Engineer: The binder, a nanobody, covers a patch of strands and neighboring helix on a TusA-related sulfurtransferase from Eubacteriales.

The target is: MIQRRMTLDHPIGLHDVRKVVERIKNIGEGEELVIQMSSQDSFRAEGIFSVLDKKDYQWTAKGGHDGNDYYIVARKR

The starting binder is: QVQLVESGGGLVQPGGSLRLSCAASGFISSIKTVAWFRQAPGKEREGVSWLVLELGSTTYVDSVKDRFTISRHNANNTVYLQMNMLKPEDTAIYYCAASKYLTNSRPEEPYNYWGQGTQVTVSS

The two are predicted to dock like this:
């Protein structure tokens, strides 16, 4: 499993959803994308879940071990 | 801390219906996602359906889309899988799983709690 990473700067918005759309075009079989953001933005993540679902990606959202970061781990289904 | 108990499995003819139940007890306030998985003989456990509780969103694998419906009944802490138009290929042990994360991922990683499984057999 190959991990690809991206970080979204606080505050996240529609431009970040577009970044995710472009980035996932390069994520294929045997790869996963780790999307890191501020935990303060976790309530704004629904747009990201929506584009992952539309592109048939599975995902898990997790808080970081120190409570400052929020992660979405995505993989092609 | 959380116990899941599946029920409702059985033997059914092709084209028939079953409703599976997943009753949750214990520290259920920690649960963010409930999912159904299945495992046919000689195959790996595969995802079937997911319910992300806070969002109310549902996900289905393509092979069951439009035939299966995941739902929840808040009063009794039970998640259901309504299975319609059943096919022999649906024959499997069905497992309920729960995660403390928002997820629609495969079985290996985010699922903290699993039920014992309930057998569904579809044959003429």
């Amino acid at each position: 499993m190959i991990q690809r990473r991206m970080t979204l700067d606080h505050p996240i918005g529609l431009h970040d959803v577009r970044k995710v759309v472009e980035r996932i075009k390069n994520i294929g079989e045997g790869e996963e994308l780790v999307i890191q953001m501020s935990s303060q933005d976790s309530f704004r993540a629904e747009g990201i879940f929506s584009v992952l679902d539309k592109k048939d990606y599975q995902w898990t959202a997790k808080g970081g071990h120190d409570g400052n970061d929020y992660y979405i781990v995505a993989r092609k289904r | 801390q959380v116990q899941l108990v599946e029920s409702g499995g059985g033997l059914v003819q092709p084209g028939g219906s079953l409703r599976l139940s997943c009753a949750a007890s214990g520290f259920i306030s920690s649960i963010k996602t409930v999912a159904w998985f299945r495992q046919a003989p000689g195959k790996e456990r595969e995802g079937v359906s997911w319910l992300v509780l806070e969002l109310g969103s549902t996900t289905y694998v393509d092979s069951v889309k439009d035939r299966f419906t995941i739902s929840r009944h808040n009063a009794n802490n039970t998640v259901y899988l309504q299975m319609n138009m059943l096919k022999p290929e649906d024959t499997a042990i069905y497992y309920c799983a729960a995660s403390k994360y928002l997820t629609n991922s495969r079985p290996e990683e985010p699922y903290n709690y699993w039920g014992q499984g309930t057998q569904v057999t579809v044959s003429s």

Analyst: Every structure and binding effect here is predicted by computer, not measured in a laboratory.

Engineer: Take N to T at position 104 and P to V at position 110, in the binder's CDR3 loop. N104 hydrogen-bonds to target D53, R77 and the W59 backbone, while P110 rests against target T60. What happens?

Analyst: Computed binding goes down sharply, and no reliable pose emerges. Branched threonine may fail to reproduce asparagine's bonds, though this pair cannot separate the causes.

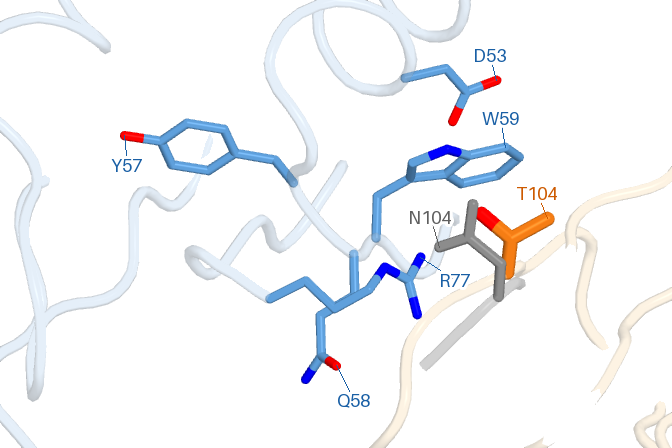
N to T at position 104 is overlaid on the earlier pose, with the old side chain gray, the new orange, and target D53, W59 and R77 blue. Here and below, any dashes link polar atoms that lie close in one sampled model; the text goes by what most predictions agree on, which may be fewer bonds.

Engineer: What about W to D at position 50, T to S at 103, N to T at 104 and S to Y at 105? Beside N104's network, T103 bonds to target W59 and T60. W50, in CDR2, grazes target R77, and S105 grazes the strand.

Analyst: Computed binding goes far down, without a dependable pose. Disturbing two neighboring hydrogen-bonding residues is a plausible cause.

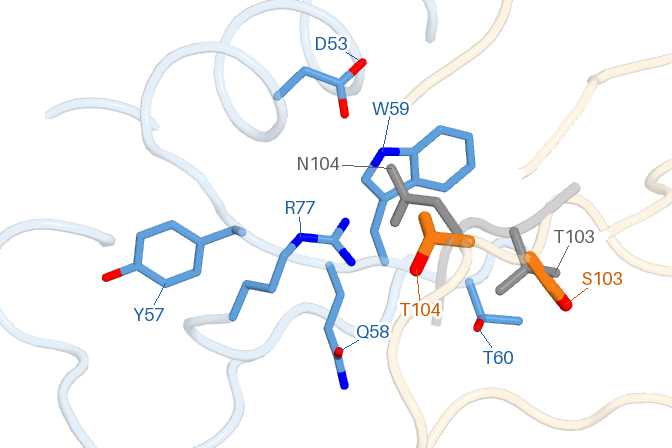
N to T at position 104 and T to S at 103 are overlaid near target D53, W59 and T60.

Engineer: And R to P at position 106? That arginine sits near target R75, another positive charge.

Analyst: Computed binding goes down. Proline lies against target Q58, and binder T59 and N104 gain bonds to target D53 and Y57 respectively. Those gains don't explain the loss; perhaps proline strains the loop.

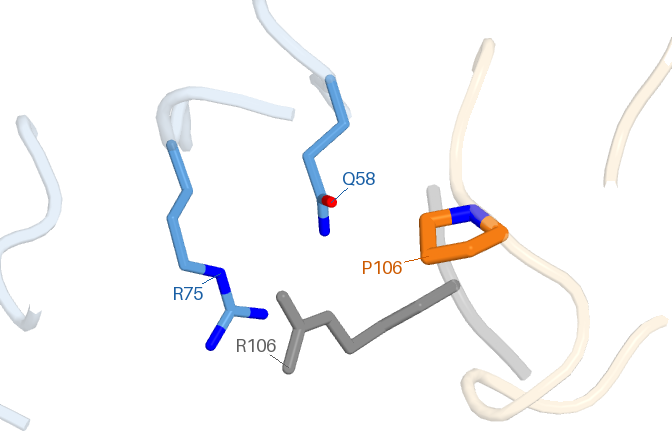
R to P at position 106 appears with target Q58 and R75.

Engineer: How about Y to F at position 101 with N to E at 104? Y101 leans on target T60 and K62, and N104 bridges target D53 and R77.

Analyst: Down goes computed binding, by a lot, leaving no trustworthy pose. Glutamate lacks asparagine's side-chain hydrogen-bond donor and may repel target D53.

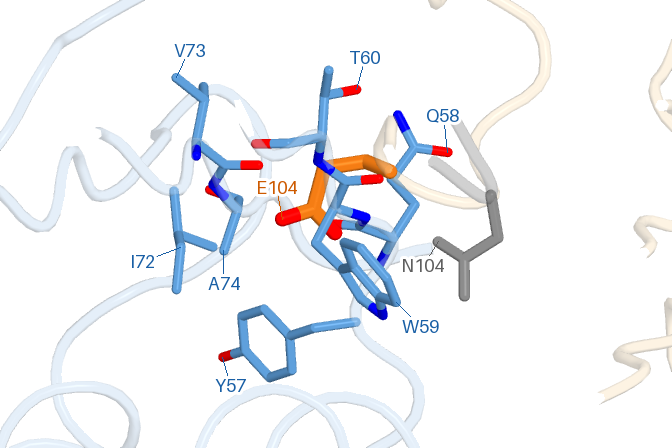
N to E at position 104 is overlaid near target Y57, Q58 and W59.

Engineer: Consider L to I at position 102, T to V at 103, S to G at 105 and R to E at 106. L102 nestles against target F49 and W59, T103 bonds to the strand, S105 brushes it, and R106 neighbors target R75.

Analyst: Computed binding goes down steeply, and placement is uncertain. Valine removes threonine's hydroxyl and glycine may loosen the loop, but no substitution is isolated.

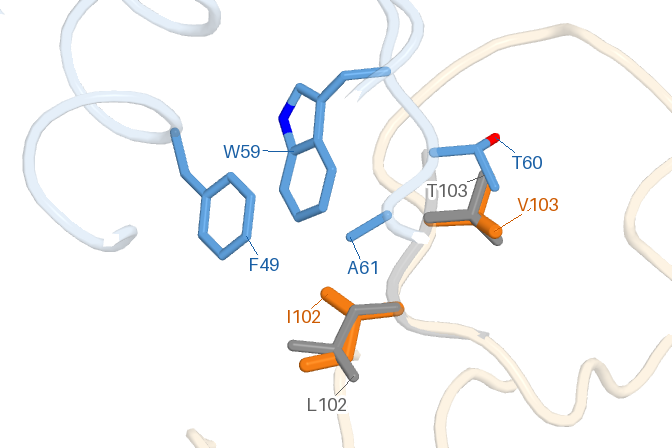
L to I at position 102 and T to V at 103 are overlaid near target F49, W59 and T60.

Engineer: What of Y to K at position 101 and R to S at 106, replacing the ring against target T60 and K62 and the charge near target R75?

Analyst: Computed binding goes up, so this design replaces the start as the incumbent. K101 contacts target T60, while S105 and the S106 backbone bond to target Q58. Relieving repulsion may help, although binder framework D62 now approaches target D56, also negative.

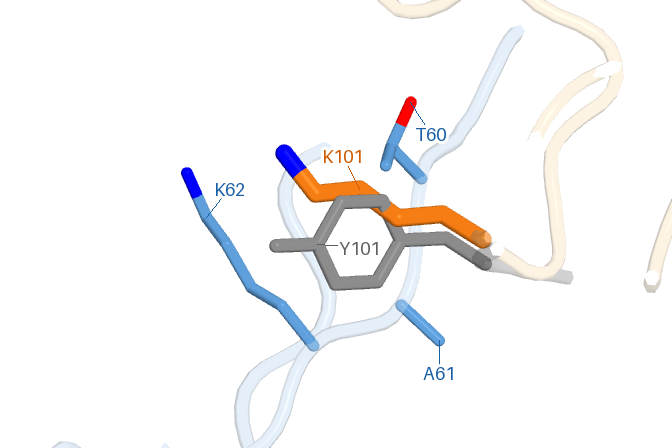
Y to K at position 101 appears with target T60, A61 and K62.

Engineer: On that incumbent, what does P to V at position 110 do? The proline now only skims target T60.

Analyst: With it, computed binding goes up, and V110 is carried forward. Valine also skims T60, while binder S105 moves its bond from target Q58 to T60 and settles against Q58. Removing proline may let the loop adjust. This also points to position 104 as the trouble in the first pair.

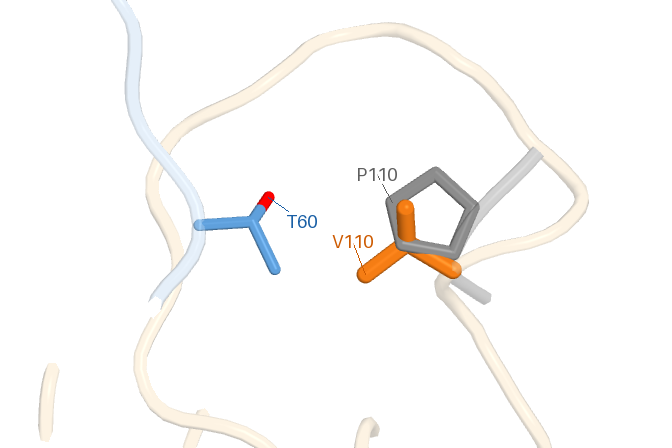
P to V at position 110 appears beside target T60.

Engineer: And N to Q at position 104 with S to Y at 106? N104 holds target D53, W59 and R77, and the S106 backbone bonds to target Q58.

Analyst: Computed binding goes down heavily, with no convincing pose. Glutamine keeps the amide but may overreach, and tyrosine's bulk could contribute.

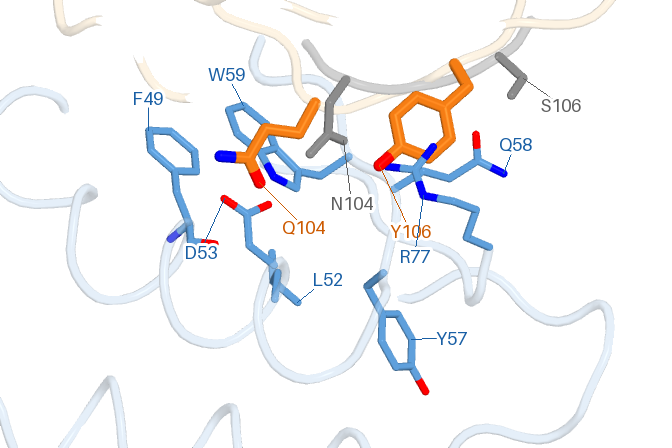
N to Q at position 104 and S to Y at 106 are overlaid near target D53, Q58 and W59.

Engineer: Take W to I at position 50, V to P at 52, L to Y at 102 and N to S at 104. On the target, W50 presses against R77, V52 grazes W59, L102 covers F49 and W59, and N104 makes its usual bonds.

Analyst: This sends computed binding far down, with the pose unresolved. Serine may be too short to bridge target D53 and R77, and the other substitutions could disrupt the surrounding packing.

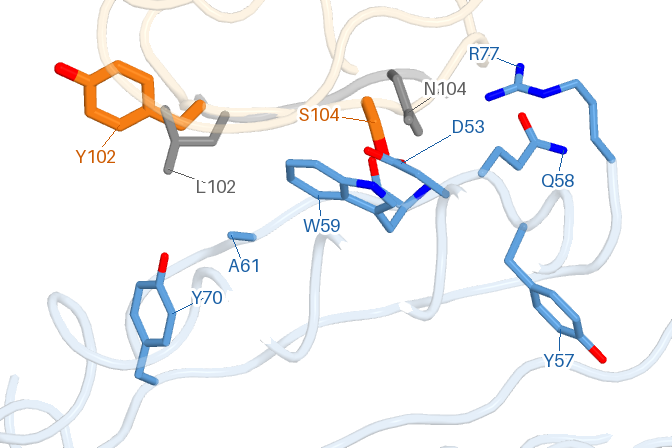
N to S at position 104 and L to Y at 102 are overlaid near target D53, W59 and A61.

Engineer: What about L to P at position 102 alone? Leucine touches target F49 and W59 and shares a backbone bond with target A61.

Analyst: Computed binding goes down a long way. Proline keeps that bond and contacts W59 and A61, but loses F49. Reaching that helix ring probably matters.

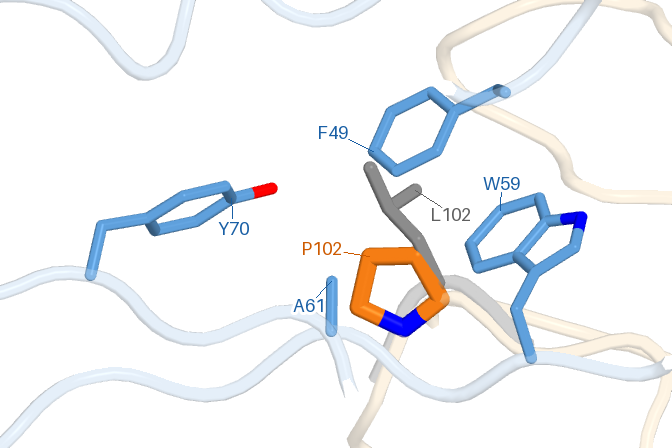
L to P at position 102 appears with target F49, W59 and A61.

Engineer: And L to F at position 102, starting from those same leucine contacts?

Analyst: Computed binding goes down, though less than with proline. Phenylalanine retains target F49, W59 and the A61 bond, so the contacts don't explain it. A flat ring may fit less snugly.

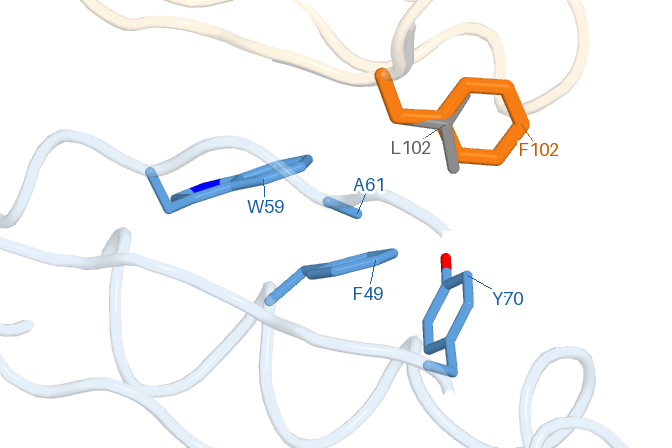
L to F at position 102 appears with target F49, W59 and A61.

Engineer: What does K to A at position 32 do? This CDR1 lysine has no lasting target contact.

Analyst: Computed binding holds about level, and the incumbent stays. Alanine makes no lasting contact either, which likely explains it.

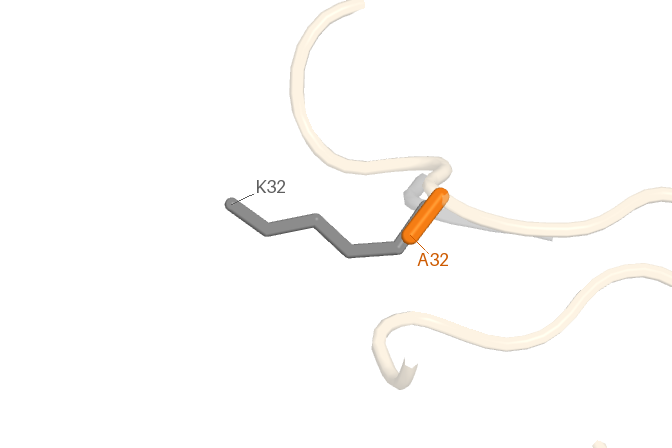
K to A at position 32 appears with no target residue close enough to draw.

Engineer: How about K to E at position 101? In the incumbent, lysine lies against target T60 and K62.

Analyst: Computed binding is essentially unchanged, so K101 remains. Glutamate only brushes target T60, A61 and K62, suggesting that neither charge nor close packing is decisive here.

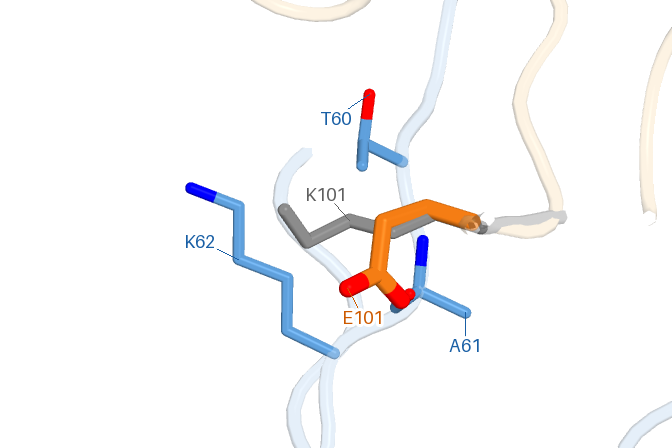
K to E at position 101 appears with target T60, A61 and K62.

Engineer: Consider K to A at position 32, E to S at 54, P to N at 107 and E to S at 109. P107 grazes target Q58, and the others lack consistent contacts.

Analyst: Computed binding goes up, and all four join the incumbent. Their contacts stay the same, but binder S105 bonds to target Q58 again, giving up its packing there and its bond to target T60. The contacts offer no clear explanation; less negative charge or a freer loop might help.

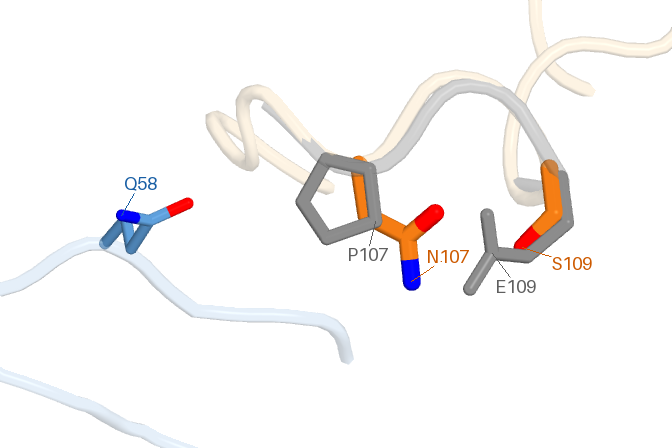
P to N at position 107 and E to S at 109 appear with target Q58.

Engineer: And N to Y at position 104 alone, replacing the link to target D53, W59 and R77?

Analyst: Computed binding goes down drastically, and no credible pose remains. This isolates position 104, where a bulky ring probably cannot fit in place of the compact amide.

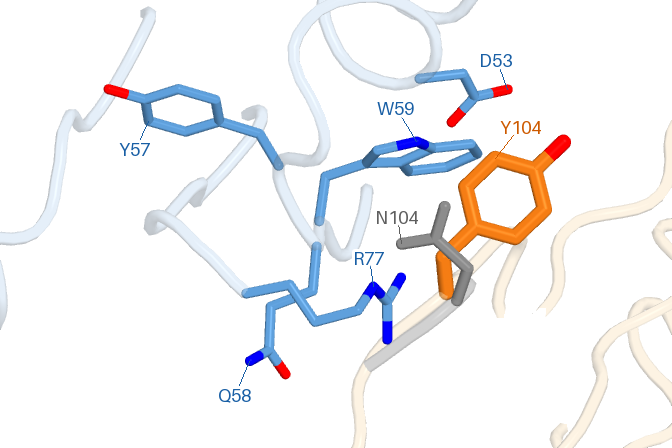
N to Y at position 104 is overlaid near target D53, W59 and R77.

Engineer: Take L to H at position 55, T to H at 59, N to L at 104 and N to S at 107. L55 rests on target E46 and F49, T59 skims target D53 and R77, N104 bonds to both, and N107 brushes target Q58.

Analyst: Computed binding goes far down, and the binder sits differently. H55 grazes target S42, H59 bonds to target E46 and D53, and S107 meets target Q58. L104 touches target W59 but pairs its backbone with target A61. Losing the amide may let the loop slip along the strand.

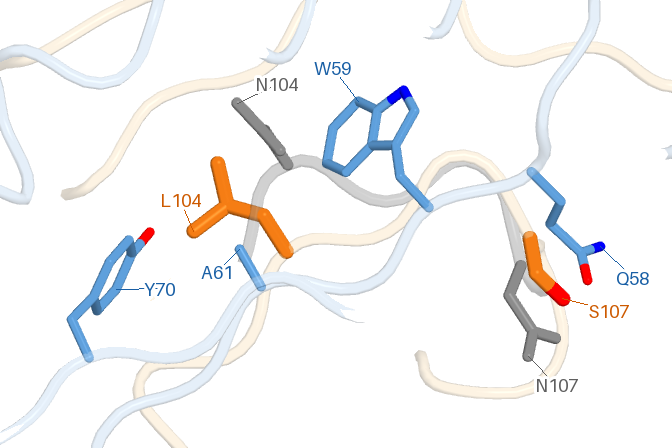
N to L at position 104 and N to S at 107 appear near target Q58, W59 and A61, with the old binder overlaid.

Engineer: What about V to T at position 52 and L to I at 102? Both lean on target W59, and L102 also reaches target F49.

Analyst: By a wide margin, computed binding goes down. T52 only grazes W59, and I102 keeps W59 and its backbone bond but loses F49. Binder S106 gains a bond to target R77, while contacts from K101 to target K62 and from S105 to target Q58 disappear. Poorer hydrophobic packing is a likely cause.

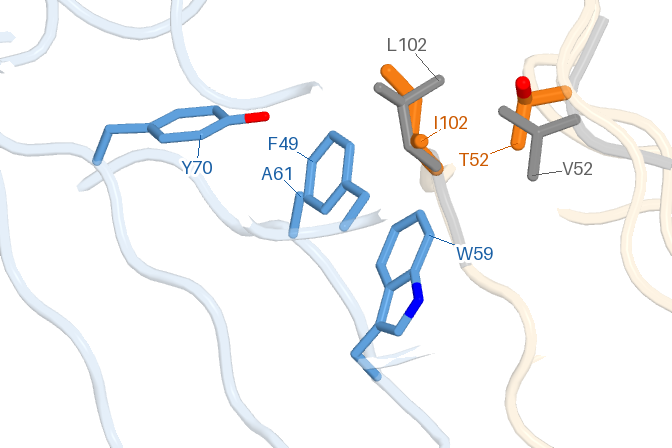
L to I at position 102 and V to T at 52 appear with target F49 and W59.

Engineer: Which design is best overall?

Analyst: The incumbent, carrying A32, S54, K101, S106, N107, S109 and V110. Its computed binding is far above the start's, with a confidently predicted interface.

Its sequence is: QVQLVESGGGLVQPGGSLRLSCAASGFISSIATVAWFRQAPGKEREGVSWLVLSLGSTTYVDSVKDRFTISRHNANNTVYLQMNMLKPEDTAIYYCAASKKLTNSSNESVYNYWGQGTQVTVSS

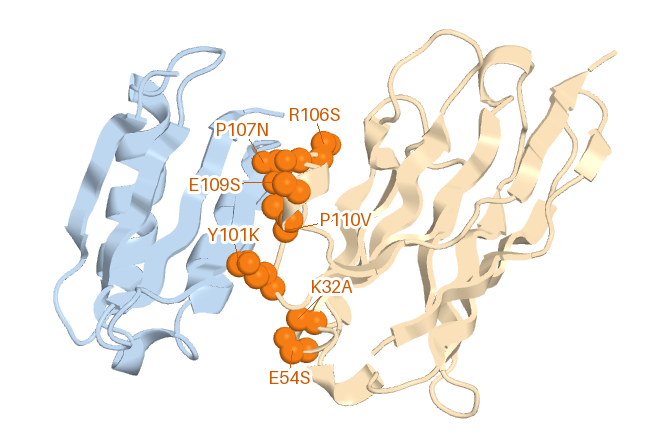
The whole complex shows the target pale blue, the binder pale orange and the substituted side chains as orange spheres.

Engineer: What does this target want from a binder?

Analyst: The predictions favor a CDR3 that pairs its backbone with target W59 and A61. Binder position 104 wants asparagine's short amide, bridging target D53 and R77, and 102 wants leucine, reaching target F49 and W59. T103's hydroxyl and CDR2's hydrophobic W50, V52 and L55 support that core, though none is changed alone. Small serines at 105 and 106 suit target Q58, and valine beats proline at 110. Predicted gains come from the edges, so vary those, avoid proline at 106, and leave L102 and N104 intact.